A binder for this site on RecQ-mediated genome instability protein 1 (Rmi1) from Schizosaccharomyces pombe faces a chemically mixed surface. The site is largely helical, and it presents aromatic and aliphatic side chains alongside lysines and several acidic residues. An antibody Fv has to cover the nonpolar parts without leaving buried charges unpaired.

Target sequence: MNQTTTLSTELTELGVRVQNRWLQSLLDYLAKKHSTGANTTPQLVMQYLVASDIRESTTSEGAAPYIVSEQHNVRIENTMLLQIVRVREIGISIVNQLEYLNDLEELKKLKGQKVIRLVHDESGDEEQNDDDGLTEAQDAVQKGSELKKMCRLILEDSNGQRFWGLERKPIKGIQLSTKLGTKLLVKNVLVRRGVLMLDPNNTTILGGSIEEWDKDYFPKRLIEELKGELSKTKA

Starting Fv: VH: QITLKESGPTLVKPTQTLTLTCTFSGFSLSTYGVGVSWIRQPPGKALEWLASIYWDDDKYNNPSLKSRLTVTKDTSKNQVVLTMTNMDPVDTATYYCAREYSGSRGWEAFDIWGQGTLVTVSS VL: DIQMTQSPSSLSTSVGDRVTITCRASQDISNYLAWYQQKPGKAPKLLIYAASSLQSGVASRFSGSGSGTDFTFTISSLQPEDVATYFCQQYDSYPYTFGQGTKLEIK

All structures and outcomes are computed rather than measured, with each effect taken from a comparison of predicted interfaces. Numbering runs sequentially along each chain and follows no antibody scheme. Binder residues carry the label VH or VL, and unlabelled residues belong to Rmi1. Each mutant is made from, and compared with, the best design so far, called the baseline.

The VH G106F mutant ranks worse than the starting design. In CDR-H3, VH Gly106 only grazes Trp22, whereas the phenylalanine lies against Trp22, Ser25, Leu26 and Tyr29. Meanwhile CDR-H2 makes new contacts with His34, but VH Asp56 and VH Asp58 lose their salt bridges to Lys33. The added packing may not repay the loss of those bridges, or of the backbone freedom that glycine allows. The glycine is kept.

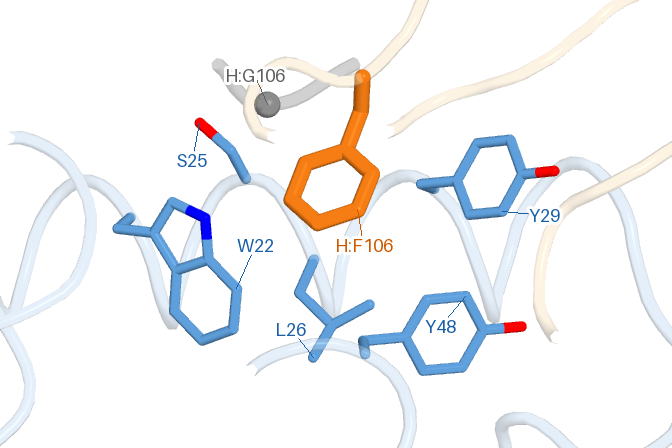
VH G106F near Trp22, Ser25, Leu26, Tyr29 and Tyr48, with the old residue in gray, the new side chain in orange and target residues in blue. Only one of the repeated predictions is pictured each time, with dashes for its possible hydrogen bonds; a bond that most other predictions lack is treated as absent in the text.

With VH T31R + VH S102Y, computed binding goes up sharply, and this mutant becomes the baseline. In CDR-H3, VH Ser102 contacts only Tyr29, while the tyrosine spans Leu26, Tyr29 and Tyr48, a nonpolar patch well suited to an aromatic ring. In CDR-H1, VH Thr31 has no stable contact, and the arginine just brushes Ala51. Elsewhere, Lys33 exchanges its salt bridges with VH Asp56 and VH Asp58 for a hydrogen bond and packing with VH Tyr54. The contacts point to the new tyrosine as the main contributor, although this mutant cannot separate the two mutations.

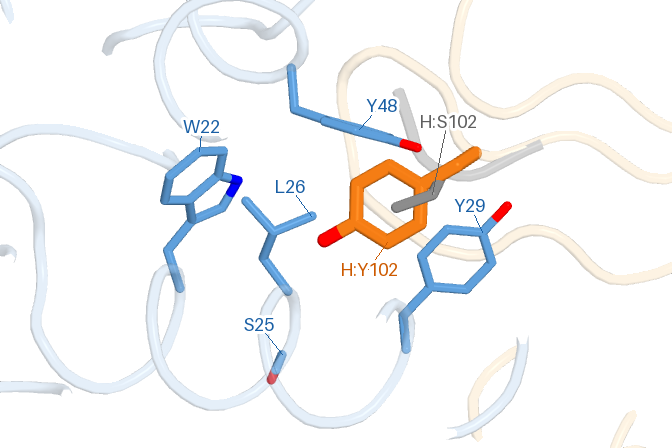
VH S102Y with target residues Trp22, Ser25, Leu26, Tyr29 and Tyr48.

VH R31Y + VH R105K + VH E108Y is predicted to bind about as well as the baseline and is not carried forward. VH Tyr31 finds no lasting partner. In CDR-H3, VH Arg105 forms a salt bridge with Glu56, whereas the lysine merely rests against that residue and approaches the positive Arg55. VH Tyr108 replaces a glutamate lying close to Glu212, turning a likely repulsion into a hydrogen bond. A gain at one position may offset a loss at another.

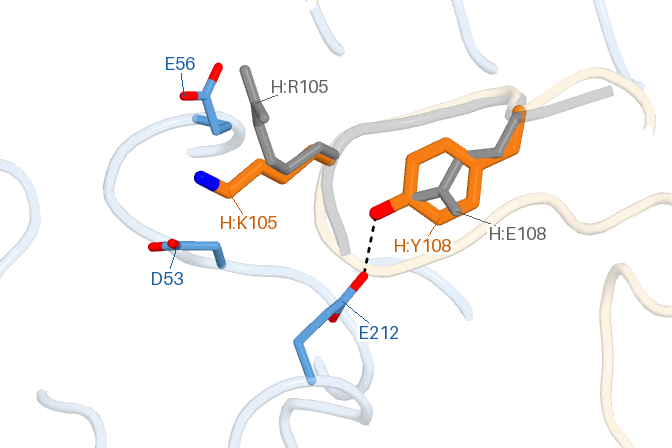
VH R105K + VH E108Y with target residues Asp53, Glu56 and Glu212.

Computed binding is also essentially unchanged for VH R31T + VH S52L + VL D28G, so the baseline stands. Restoring VH Thr31 removes the faint contact with Ala51. Neither VH position 52 in CDR-H2 nor VL position 28 in CDR-L1 engages the target steadily, before or after mutation. Lys33 regains its bridges to VH Asp56 and VH Asp58 but loses one to VH Glu100. The result suggests that VH Arg31 contributes little to the earlier gain.

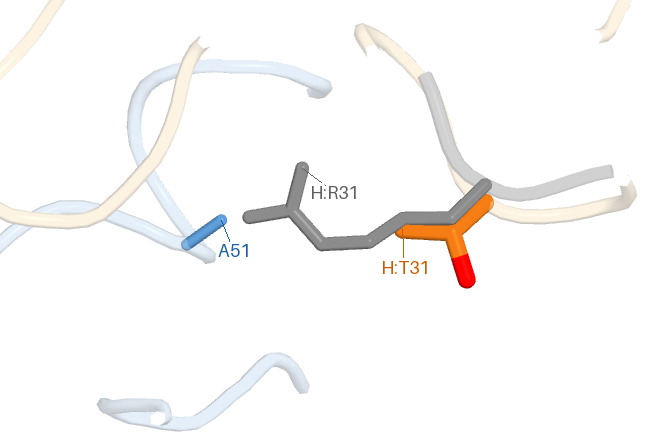
VH R31T beside target Ala51.

The VH Y102L + VL Y94W mutant is predicted to bind more weakly and is set aside. The Fv docks differently, with VH Leu102 touching Ser25 instead of the patch that the tyrosine covers. In CDR-L3, VL Tyr94 hydrogen-bonds to Lys33, whereas the tryptophan lacks the hydroxyl and lies against Tyr29, Lys32 and Lys33. Leucine may be a poor substitute for a broad, flat ring, but with two mutations and an altered pose the loss cannot be assigned to either position.

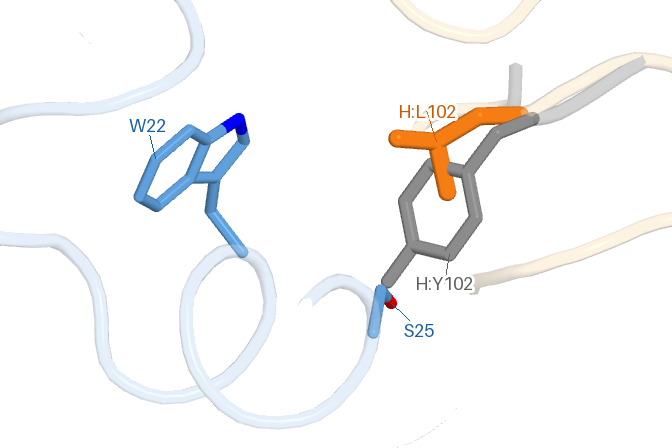
VH Y102L near target Trp22 and Ser25, with the old binder superimposed on the new pose.

VH R31T + VH S37H ranks about level with the baseline, which is retained. The marginal Ala51 contact again disappears, and VH position 37 in CDR-H1 makes no persistent contact as either serine or histidine. Lys33 loses its polar links to VH Tyr54 and VH Glu100, while CDR-H2 gains contacts with His34. This edge of the site appears to accept several arrangements of similar value.

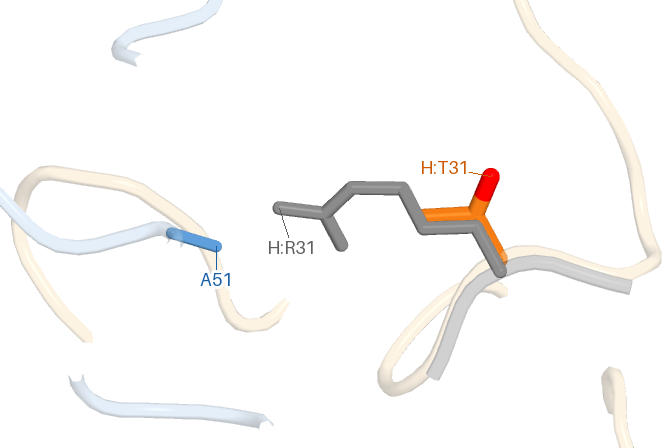
The VH R31T mutation and Ala51 of Rmi1.

For VH R31T + VH S52L, the model again finds no appreciable change, and neither mutation is kept. Neither new side chain holds on to the target. VH Tyr54 switches its hydrogen bond from Lys33 to Lys32, and the VH amino terminus settles against Lys215. Since the earlier version containing VL D28G fares the same, that mutation seems to matter little.

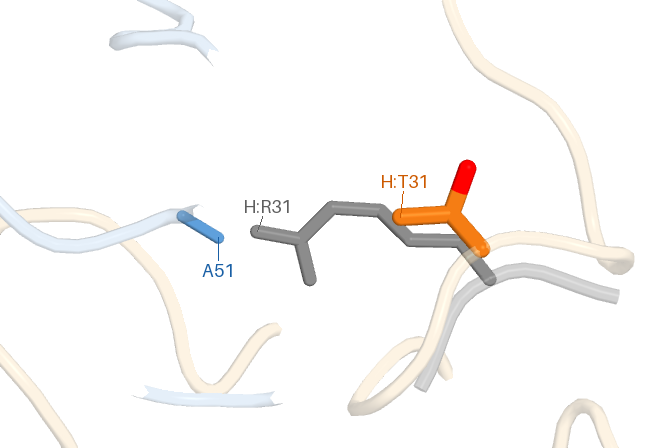
Target Ala51 shown with VH R31T.

VH R31T + VH E108F ranks slightly better and becomes the baseline. VH Thr31 gives up the glancing contact with Ala51. VH Phe108 hardly reaches Glu212, but it removes a negative charge from beside that carboxylate, so relief of repulsion is a plausible explanation. VH Tyr102 also gains a hydrogen bond to the Leu26 backbone. The design now differs from the start only by VH S102Y + VH E108F, so its advantage does not require VH Arg31.

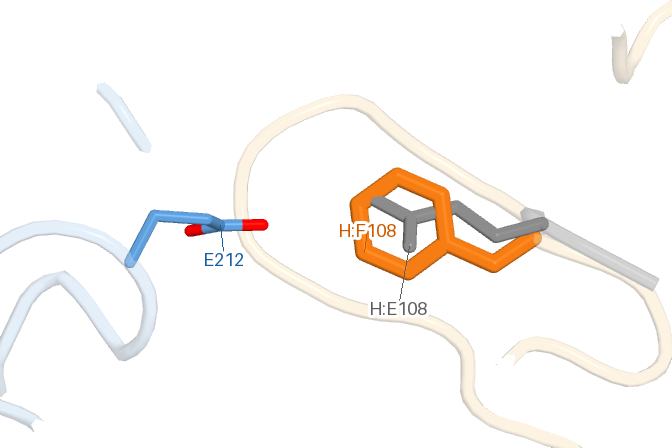
VH E108F beside target Glu212.

Computed binding goes down with VH S37H + VH S52L + VH F108Y, and the mutant is dropped. VH Tyr108 adds a hydrogen bond to Glu212 that phenylalanine cannot make, while VH His37 and VH Leu52 remain without steady target contacts. Among other rearrangements, the VH Gly33 backbone loses its hydrogen bond to Tyr48. Each of the three new residues is tolerated in an earlier mutant, so the combination may be at fault. Two enlarged side chains at VH positions 37 and 52 could crowd the base of the loops, though the contacts do not establish this.

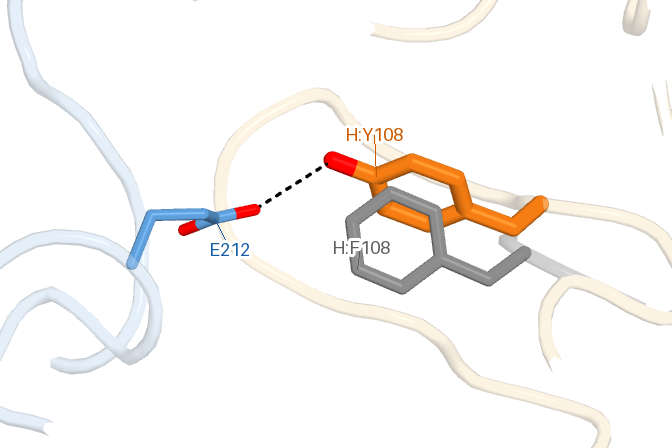
VH F108Y beside target Glu212.

By the model, VH G33V + VH Y102W + VL S56R is far less likely to bind, and the baseline is unchanged. In CDR-H1, VH Gly33 makes backbone hydrogen bonds to Tyr29 and Tyr48, whereas valine offers only packing against Tyr48. VH Trp102 covers the same patch as tyrosine and adds Ser25, but loses the hydrogen bond to the Leu26 backbone. In CDR-L2, VL Arg56 leans on Glu212, which the serine scarcely reaches, without forming a salt bridge. VH Tyr32 also loses its packing against Leu44, Gln47 and Tyr48. Extra bulk around Tyr48 plausibly displaces CDR-H1, but no single mutation can be blamed.

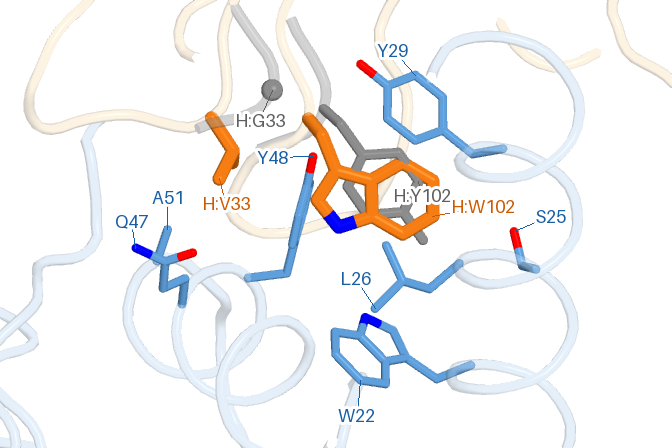
VH G33V + VH Y102W with target residues including Leu26, Tyr29, Gln47 and Tyr48.

VH R105S + VH F108Y leaves predicted binding about where it is, and is not adopted. In this baseline VH Arg105 is only loosely in touch with Glu56, and the serine hydrogen-bonds to it. VH Tyr108 again bonds to Glu212. The new hydrogen bonds bring no evident benefit, perhaps because they largely replace bonds to water, or because a positive charge is removed near an acidic surface.

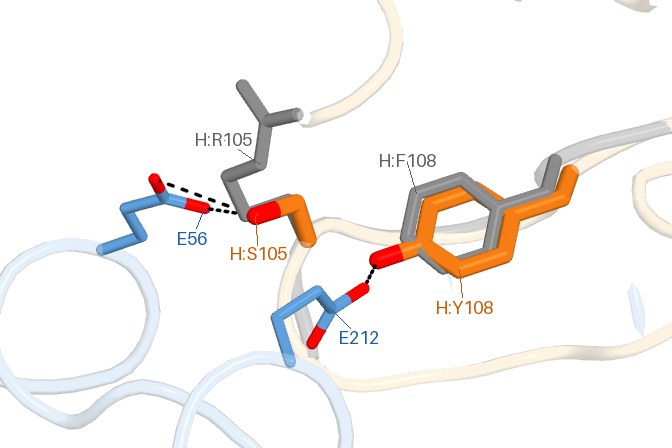
VH R105S + VH F108Y with target Glu56 and Glu212.

The VH V34M + VH R105K + VH F108Y + VL S53R mutant is predicted to bind slightly more tightly and becomes the baseline. In place of the arginine's weak contact, VH Lys105 forms salt bridges with Asp53 and Glu56, although it sits near Arg55. In CDR-L2, VL Arg53 also pairs with Glu56, where the serine has no regular partner. VH Tyr108 hydrogen-bonds to Glu212, and VH position 34 in CDR-H1 makes no stable contact in either form. Better charge complementarity is a reasonable inference. However, VH Lys105 and VH Tyr108 also occur together in a neutral mutant, so the gain belongs to the set as a whole.

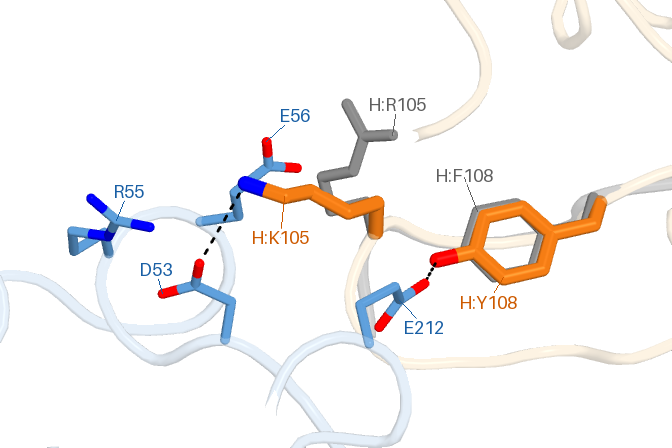
VH R105K + VH F108Y with target residues Asp53, Arg55, Glu56 and Glu212.

VL Y94E ranks about the same as the baseline, and the tyrosine stays. Its hydrogen bond to Lys33 becomes a salt bridge in the mutant. Lys33 already pairs with VH Glu100, so a further carboxylate may gain little more than it costs to desolvate.

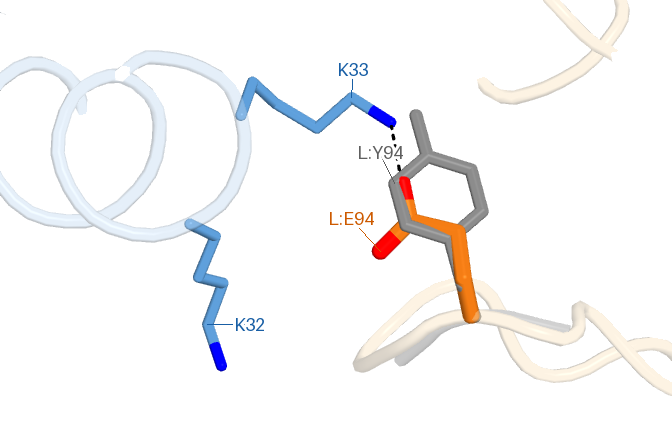
VL Y94E with target Lys32 and Lys33.

With VH Y54I, computed binding holds roughly steady, and the mutation is not kept. Isoleucine preserves this CDR-H2 position's packing against Lys33 but cannot make the tyrosine's hydrogen bond. Elsewhere, hydrogen bonds appear to Tyr29, Ser35 and Tyr48, and VH Lys105 loses its bridge to Glu56. The hydroxyl seems dispensable when neighbouring contacts can adjust.

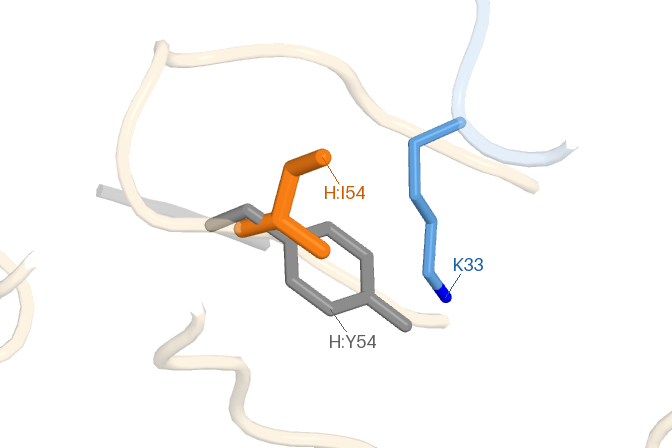
VH Y54I beside target Lys33.

The best design overall carries VH V34M + VH S102Y + VH R105K + VH E108Y + VL S53R. It ranks far better than the start, and its interface is predicted with confidence.

Final Fv: VH: QITLKESGPTLVKPTQTLTLTCTFSGFSLSTYGMGVSWIRQPPGKALEWLASIYWDDDKYNNPSLKSRLTVTKDTSKNQVVLTMTNMDPVDTATYYCAREYYGSKGWYAFDIWGQGTLVTVSS VL: DIQMTQSPSSLSTSVGDRVTITCRASQDISNYLAWYQQKPGKAPKLLIYAASRLQSGVASRFSGSGSGTDFTFTISSLQPEDVATYFCQQYDSYPYTFGQGTKLEIK

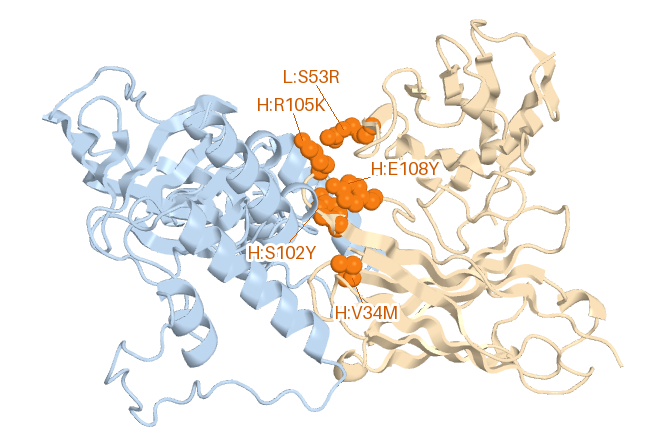
The final complex, with Rmi1 in pale blue, the Fv in pale orange and the side chains that differ from the start as orange spheres.

The predictions chiefly favor a tyrosine at VH position 102, covering Leu26, Tyr29 and Tyr48, flanked by the aromatic packing of VH Tyr32, VH Trp55 and VH Trp107. Smaller gains accompany a better match to the acidic residues: an uncharged aromatic at VH position 108 beside Glu212, and positive side chains at VH position 105 and VL position 53 near Asp53 and Glu56. The salt bridge from VH Arg99 to Glu211 is present in both the starting and final designs. Lys33 accepts various polar and packing partners, with no predicted reward for an extra acid at VL position 94. The predictions disfavor phenylalanine in place of VH Gly106. On the less direct evidence of combined mutations, they also argue against valine in place of VH Gly33, leucine or tryptophan at VH position 102, and enlarging VH positions 37 and 52 together.